Mutating an antibody Fv against a STAS domain-containing protein

Target, a STAS domain-containing protein: MSEHALERINGVSWPPPSDHAHLYAGAGLLLVELRGDIDLAAVLHVHPWLDSVAALPARLYIVDLRPTTFIDSNGLGMVLRFRERVGRADMDFGLLCTRHTHRLLRAHGAWDVLSPAATLGEVLAGRRRRSAR

Starting Fv, with VH and VL each numbered sequentially: VH: DVQLQESGPSLVKPSQTLSLTCSVTGDSIKGNFWSWIRKFPGNRLEYMGYVHNKDFTFYNPSLKSRISITRDTSKNQYYLDLNSVTTEDTATYYCANYNFDYWGQGTLVTVSA VL: DIVLTQSPATLSVTPGNSVSLSCRASQSIDYYLHWYQQKSHESPRLLIKYASTLESGIPSRFRGRGRGTRFRLSINSVETEDFGMYFCQQSESPPWTFGGGTKLEIK

Predicted complex (target, then binder):
């Protein structure tokens, strides 16, 4: 599955909460793209919308932090709550981020829990290994 | 304004397939998730499932693979097919968007010989 | 499936008085509980989302509370247009399920 196979979810009946969050869908995957500065102000609008995303039954939920410019403890807390909400096993959740964001995840002790990857292909490969166990 | 409207037969014979159409205006069907819900006599509501596209659907396990929900983006419509119906499938059928902000008016479908 | 039990089944009230409707979940659904109103010959109408958040355009006399397994919908000073059916619905775990409803009727 390439990122080009995902469709943007942006209908009038389900508008994005702000410019900070976009939803993409395809083949049973939901990808939440977080953009810009993900701080308390962004979280106030994005968190309720993420609850509606988590309610959609899907096979894999991905949070994509690659377009973020900044994320603080409020933003990270939101991502961690979303992970907890959508599944208890790592095979139901994946995280995409840049190497720059790796340091932030390690500093907050979130690296092992979120298991970040650089590409969609790496997320899918990690899920297959865990499912085989 | 987003509007949904159900259409289809009001009477279906047992063992046949119940087929309904939801016509959507004011929004593109391609960029969203679209649901079917039914209300039985006695006011019990049942979530039936949703469609995004052919590779991304959800069906209530209670319907045991009798259900198919599909879409046609060129007509801005989506469809319910429920096969092998019985009198227990008599209900008012609603289309609605993912988060149930928008509902159709509902259409009563009676399953009778 | 998560079972939602609404009580009472029927509630008779004189306009101007206040009422409270209950919804109980068979397991914790955190705050993923929504309330709908349905009047005769109409579609369901969303009133409250996520236990306590009032939907746009809904009068402030409607108030939702609860978390976990026990939820309430309150209507302060019931008006004649409020009579009808009220349903709770959970979005914690698929399939989404609805309560059996409470009929609010004039006393």
């Amino acid at each position: 599955m390439s990122e080009h196979a995902l469709e943007r979810i942006n209908g009038v009946s389900w508008p994005p909460p702000s410019d900070h969050a976009h939803l993409y869908a395809g083949a049973g995957l939901l990808l939440v793209e977080l953009r810009g500065d993900i701080d308390l102000a962004a979280v106030l609008h994005v968190h309720p919308w993420l609850d509606s995303v988590a309610a959609l039954p899907a096979r894999l939920y991905i949070v994509d932090l690659r377009p973020t410019t900044f994320i603080d403890s409020n933003g990270l807390g939101m991502v961690l709550r979303f992970r907890e909400r959508v599944g208890r096993a790592d095979m139901d959740f994946g995280l995409l981020c840049t190497r720059h964001t790796h340091r932030l995840l390690r500093a907050h002790g979130a690296w092992d829990v979120l298991s970040p990857a650089a590409t969609l292909g790496e997320v899918l490969a990690g899920r297959r290994r865990r499912s085989a166990r | 304004d987003v509007q949904l409207q159900e259409s289809g037969p009001s009477l279906v014979k047992p063992s046949q397939t119940l087929s309904l159409t939801c016509s959507v205006t004011g929004d593109s069907i391609k960029g969203n998730f679209w649901s079917w819900i039914r209300k039985f006599p006695g006011n019990r509501l049942e979530y039936m499932g949703y469609v995004h596209n052919k590779d991304f659907t959800f069906y209530n396990p209670s319907l045991k693979s009798r259900i198919s929900i599909t879409r046609d983006t060129s007509k801005n419509q989506y469809y319910l097919d429920l096969n092998s119906v019985t009198t227990e499938d008599t209900a008012t059928y609603y289309c609605a968007n993912y988060n149930f902000d928008y509902w159709g008016q509902g259409t009563l479908v009676t399953v009778s010989a | 499936d998560i079972v939602l039990t609404q009580s009472p089944a029927t509630l008779s009230v004189t306009p101007g008085n206040s009422v409270s409707l209950s919804c109980r979940a068979s397991q914790s659904i955190d705050y993923y509980l929504h309330w709908y109103q349905q009047k005769s010959h109409e579609s369901p109408r969303l009133l409250i989302k996520y236990a306590s958040t009032l939907e746009s355009g809904i009068p402030s006399r409607f108030r939702g509370r609860g978390r976990g397994t026990r939820f309430r919908l309150s209507i302060n000073s019931v008006e004649t247009e409020d009579f009808g059916m009220y349903f709770c619905q959970q979005s914690e775990s698929p399939p989404w399920t609805f309560g059996g409803g409470t009929k609010l009727e004039i006393k």

All structures and outcomes here are model predictions, and none comes from an experiment.

1. How does the starting design respond to VH G31N, in CDR-H1? Result: The mutation is predicted to be very damaging and is dropped. G31 forms a backbone-to-backbone hydrogen bond with target loop residue N10, whereas the variant cannot be placed confidently on the target. Adding a side chain may disturb this close approach, at least with the loop in its starting surroundings.

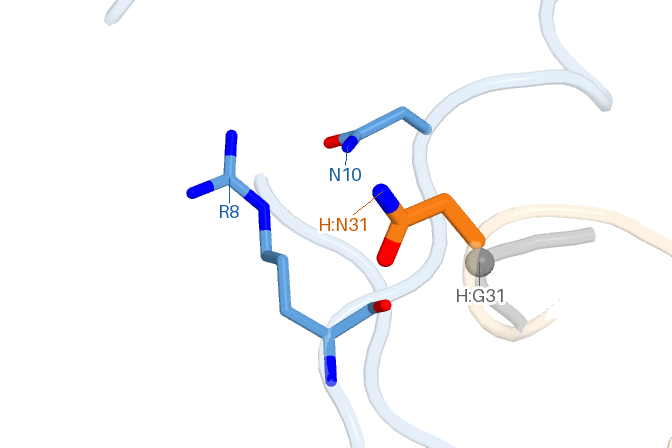
VH G31N near target R8 and N10, with the old side chain gray, the new one orange and target residues blue, as in all close-ups. These views use one predicted model apiece and draw its polar contacts as dashes; the text goes by what most predictions agree on, which may be fewer bonds.

2. What follows from combining VH F58Y in CDR-H2 with VL Y32L in CDR-L1? Result: Predicted binding is essentially unchanged, and neither mutation is kept. VH Y58 rests on target P57 as phenylalanine did. VL L32 still lies against target D51 and R85 but cannot make tyrosine's hydrogen bonds to them. Target R85 also loses its bond to the VL S91 backbone while gaining a salt bridge with VL D30, so losses and gains may cancel.

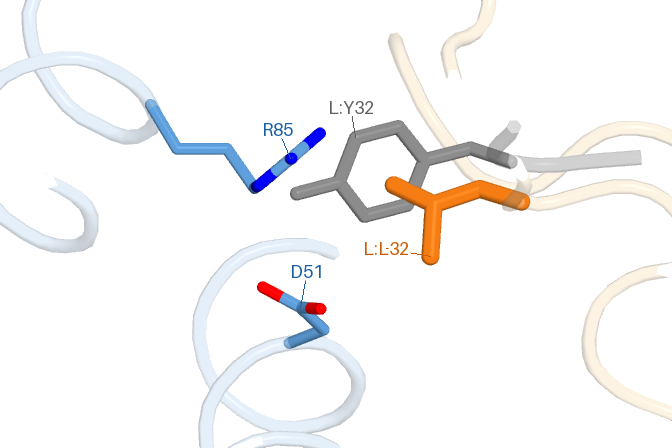
VL Y32L beside target D51 and R85.

3. What is the effect of VH H52F, in CDR-H2? Result: Predicted affinity is higher, and this becomes the best design so far. Histidine touches and hydrogen-bonds to target E7. Phenylalanine gives up the bond but contacts target I9 and A25 as well as E7. A nonpolar ring probably suits these greasy neighbors well enough to offset that loss and a few others, including the contact of VH F33 with target I9.

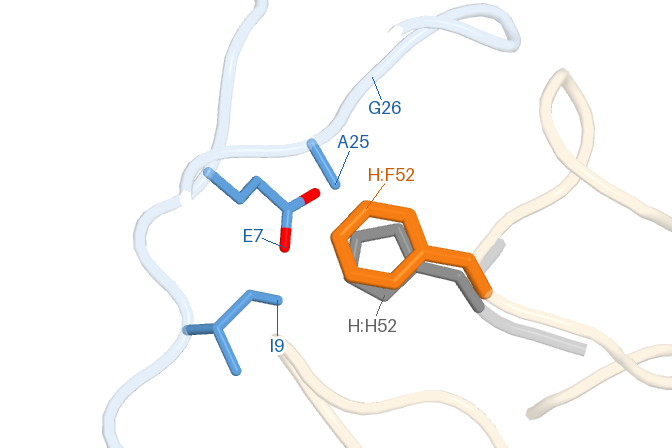
VH H52F among target E7, I9, A25 and G26.

4. With VH F52 in place, how does VL Y50I in CDR-L2 fare? Result: It is predicted to be harmful and is discarded. Tyrosine lies against target D51 and hydrogen-bonds to the backbone of target S52, both in a helix. Isoleucine only grazes D51, and VL Y31 loses its packing there too. The shorter side chain, with no hydroxyl, seems poorly matched to this polar surface.

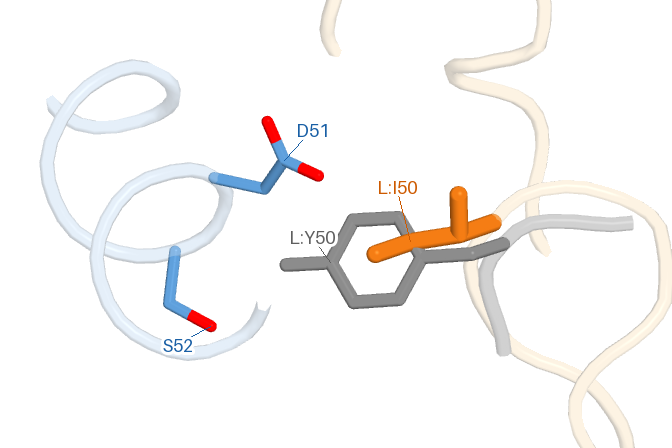
VL Y50I beside target D51 and S52.

5. What happens with VL Y32R, in CDR-L1? Result: Predicted binding is greatly reduced, so tyrosine stays. Y32 hydrogen-bonds to target D51 and sits against both D51 and R85, but the arginine variant has no reliable modelled placement. Although arginine could pair with the aspartate, it would also bring positive charge near target R85 and R88, a plausible source of repulsion.

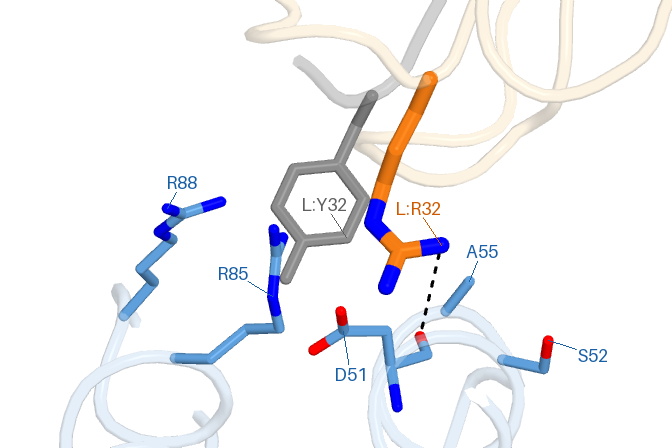
VL Y32R with target D51, S52, A55, R85 and R88.

6. What does VL S91R do in CDR-L3? Result: Predicted affinity is much lower, and the mutation is rejected. S91 hydrogen-bonds to target R85 through its backbone, and with arginine the model settles on no dependable complex. Since that bond needs no particular side chain, the likelier problem is arginine's bulk or its charge so close to R85.

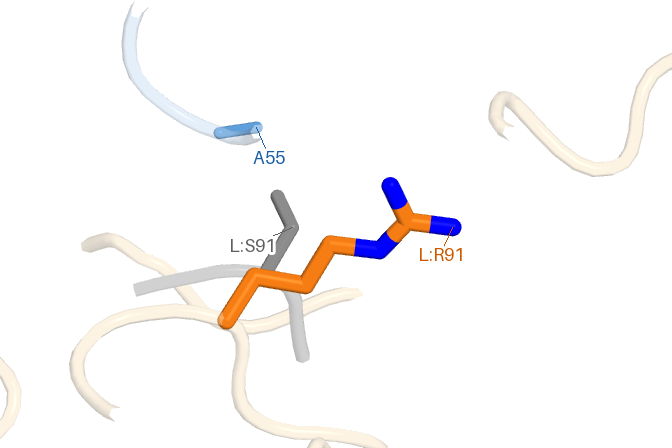
VL S91R near target A55.

7. How does VH N32E, in CDR-H1, compare with the best design so far? Result: It is predicted to be strongly damaging and is not kept. N32 only brushes target loop residues I9, G11, S13 and W14, yet glutamate leaves the binding arrangement uncertain. Such light contacts explain little, though a longer, charged side chain may fit badly beside this uncharged stretch.

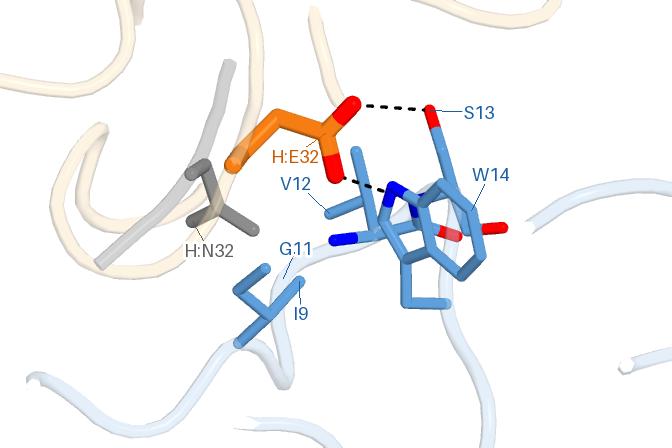
VH N32E beside target I9, G11, V12, S13 and W14.

8. What comes of VH D55Y, in CDR-H2? Result: Predicted binding drops sharply, and aspartate is retained. D55 makes only glancing contact with target loop residues A27 and G28, and the tyrosine variant yields no trustworthy complex. The contacts do not reveal why. Aspartate often stabilizes tight turns, so it may help shape the loop that presents VH F52 and F56.

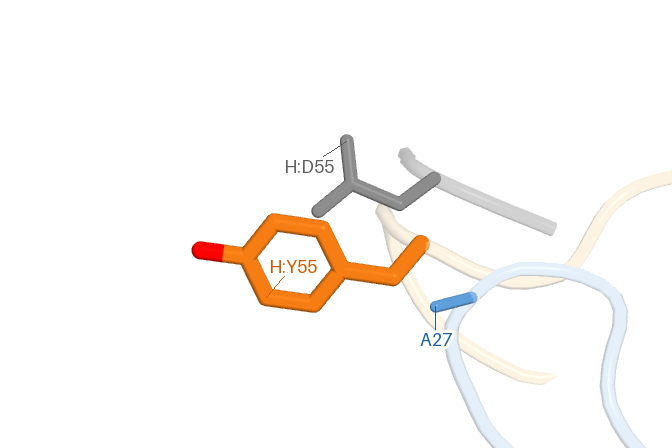
VH D55Y near target A27.

9. What is the outcome of VH F56Y, also in CDR-H2? Result: The mutation is predicted to be very harmful and is set aside. F56 nestles among target A25, G26, G28, L29, L30 and A58, while the tyrosine variant finds no convincing position on the target. This nonpolar patch may offer neither room nor a hydrogen-bond partner for the added hydroxyl.

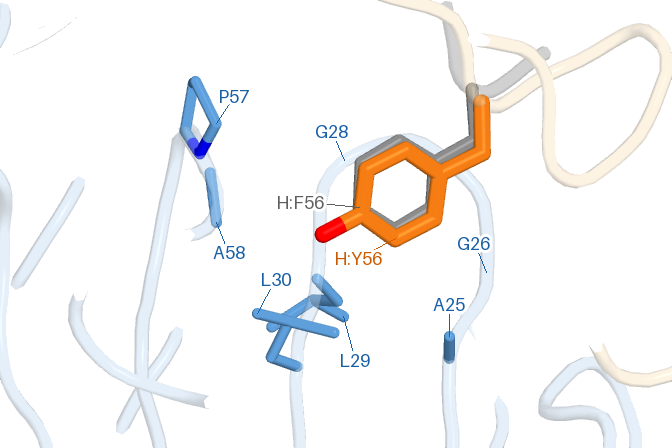
VH F56Y among target A25, G26, G28, L29, L30, P57 and A58.

10. How does VH Y102W, at the end of CDR-H3, affect the design? Result: Predicted affinity is far lower, so Y102 remains. Tryptophan leans on target S13 just as tyrosine does, and VH F33 even regains contact with target I9. The contacts therefore do not account for the decline, and preserving them is no guarantee that a larger ring is tolerated.

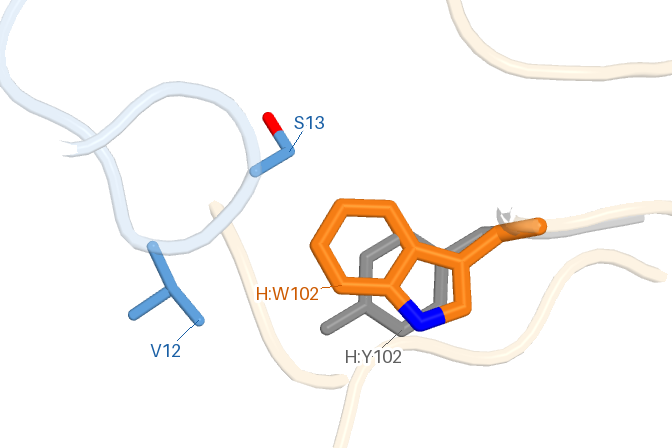
VH Y102W beside target V12 and S13.

11. What if VH F56Y is paired with VL P94V, in CDR-L3? Result: Predicted binding is severely reduced, and both mutations are dropped. In the best design so far, VH F56 covers its nonpolar patch and VL P94 touches target P57 and M91. The double mutant cannot be positioned with confidence. Because F56Y alone behaves the same way, this variant says little about valine at VL 94.

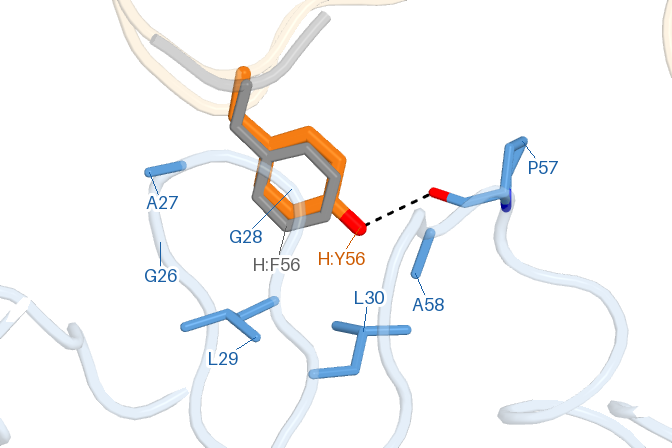
VH F56Y with target G26, A27, G28, L29, L30, P57 and A58.

12. How do VH N32Q in CDR-H1 and VH F52I in CDR-H2 perform together? Result: The pair is predicted to be highly damaging and is not carried forward. Q32 packs against target G11, which asparagine only skimmed, while I52 keeps target A25 but loses E7 and I9. VH G31 gains backbone hydrogen bonds to target E7 and N10, but VH D27 loses its bonds to target S13 and its packing with G11. A shifted CDR-H1 or the missing ring could be responsible, and the two cannot be separated here.

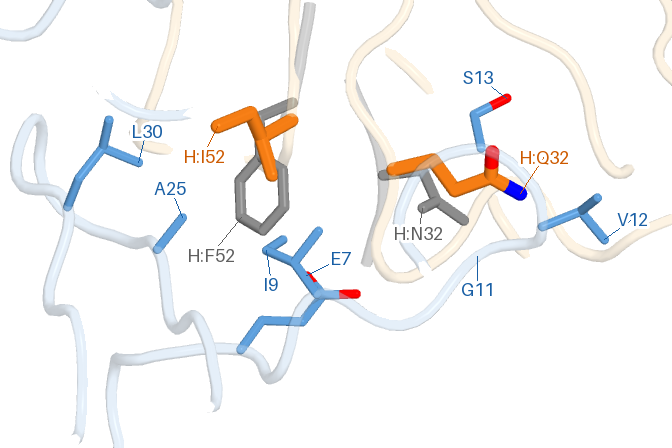
VH F52I and N32Q with target E7, I9, G11, V12, S13, A25 and L30.

13. What does the single mutation VH F52Y do? Result: Predicted affinity falls steeply, and phenylalanine stays. Tyrosine keeps the packing with target I9 and A25 and adds hydrogen bonds to target E7 and the A25 backbone. Elsewhere, the VL E92 backbone loses its bond to target R85. These changes do not readily explain so large a fall. Since phenylalanine also outperforms histidine, polar groups here may cost more to strip of water than their bonds repay.

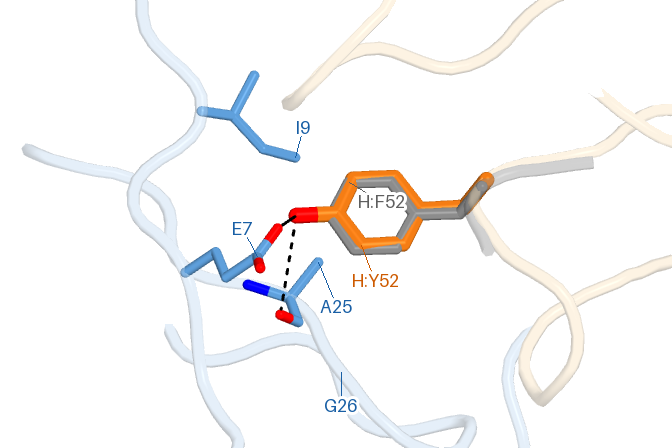
VH F52Y among target E7, I9, A25 and G26.

14. What is the effect of VH N99P, in CDR-H3? Result: It is predicted to be advantageous, and the best design so far now carries VH H52F and N99P. Asparagine has no consistent target contact, whereas proline packs against target W14. VH N32 and N97 gain hydrogen bonds to target S13, although VH Y98 loses one to W14. Proline's ring is a natural partner for tryptophan and may also hold this short loop in a useful shape.

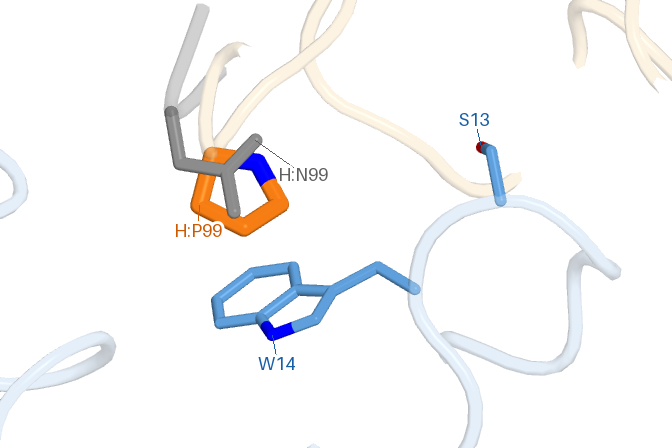
VH N99P beside target S13 and W14.

15. On this background, what follows from VH G31N in CDR-H1 with VH Y98H in CDR-H3? Result: Predicted binding is reduced, and the pair is rejected. N31, like glycine, only skims the target loop around N10. Y98 contacts target W14, S52 and L56 and hydrogen-bonds to the S52 backbone. H98 instead bonds to target W14 and A55 and packs against A55 and L56, while VH P99 loses its contact with W14. The smaller ring may fill this space less well, but neither mutation is tested alone on this background.

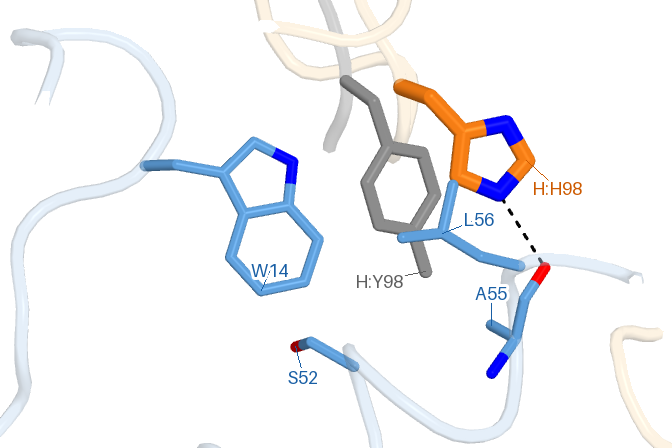
VH Y98H among target W14, S52, A55 and L56.

16. What happens with VH F56S, in CDR-H2? Result: The mutation is predicted to be very harmful and is discarded. Serine gives up phenylalanine's broad contact with the patch around target L29 and L30, and merely brushes target A27 and G28. VH F33 also loses target A25 and L30. Together with F56Y, this suggests that the site needs a side chain both large and nonpolar.

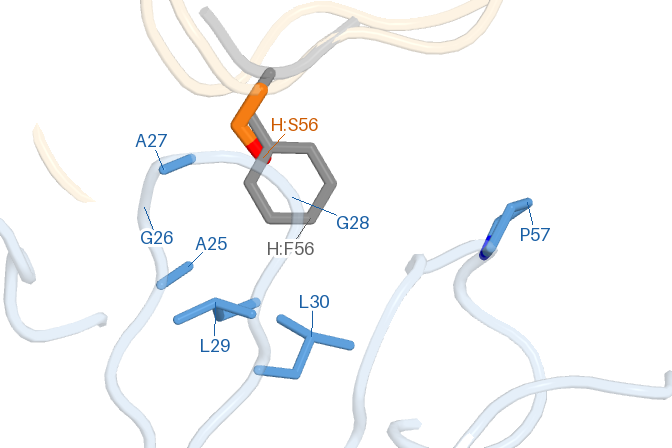
VH F56S with target A25, G26, A27, G28, L29, L30 and P57.

17. How does VH G31N in CDR-H1 fare alongside VL Y32H in CDR-L1? Result: Predicted binding is improved, and both mutations are kept. VH N31 now packs against target G11, and VH D27 gains packing with target S13, though framework residue VH R71 loses its salt bridge to target E7. VL H32 retains tyrosine's packing with target D51 and R85 and the hydrogen bond to R85, but not the one to D51. A compact polar ring may suit this spot between opposite charges. Neither mutation can be credited alone, and the earlier G31N variants suggest that its effect depends on context.

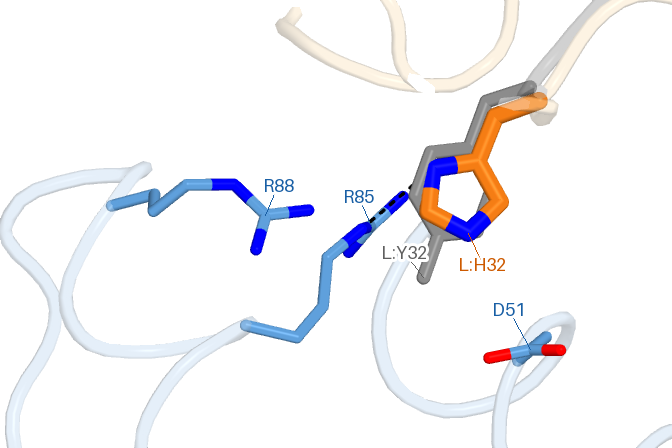
VL Y32H beside target D51, R85 and R88.

The best design overall carries VH G31N, H52F and N99P with VL Y32H. Its modelled interface is confident, and its predicted binding is greatly improved over the start.

Final Fv: VH: DVQLQESGPSLVKPSQTLSLTCSVTGDSIKNNFWSWIRKFPGNRLEYMGYVFNKDFTFYNPSLKSRISITRDTSKNQYYLDLNSVTTEDTATYYCANYPFDYWGQGTLVTVSA VL: DIVLTQSPATLSVTPGNSVSLSCRASQSIDYHLHWYQQKSHESPRLLIKYASTLESGIPSRFRGRGRGTRFRLSINSVETEDFGMYFCQQSESPPWTFGGGTKLEIK

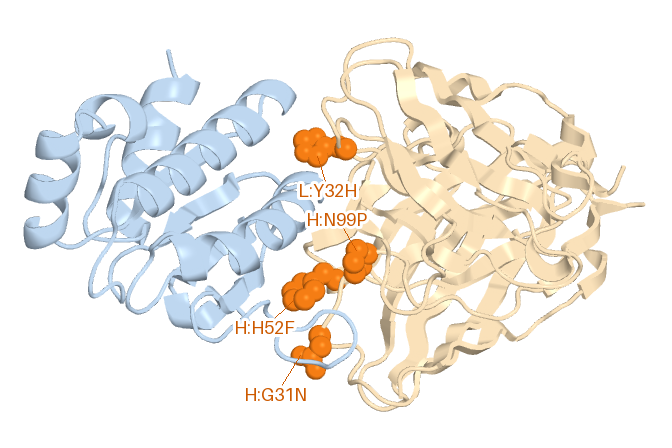
The whole final complex, with the target pale blue, the binder pale orange and side chains that differ from the start as orange spheres.

What does this target want from a binder? The predictions favor nonpolar aromatic rings on the surface around target I9, A25, L29 and L30, supplied by VH F33, F52 and F56. Phenylalanine is the preferred residue among those tried at VH 52 and 56, where even an added hydroxyl is predicted to be very damaging. Target W14 is met by VH Y98 and proline at VH 99, while VH Y50, VH F58, VL P94 and VL W96 surround target P57.

Around these contacts, the predictions favor well-placed polar groups. VH D27, N32 and N97 hydrogen-bond to target S13, and VL Y31 and Y50 to target D51 and S52. VL 32 takes a neutral polar ring, with leucine apparently tolerated, and the acidic VL D30 and E92 answer the positive charge of target R88 and R85.

The predictions argue against arginine at VL 32 or 91, isoleucine at VL 50, serine at VH 56, glutamate at VH 32, tyrosine at VH 55 and tryptophan at VH 102. Asparagine at VH 31 is favored only in the final combination, so it is not a mutation to transfer on its own.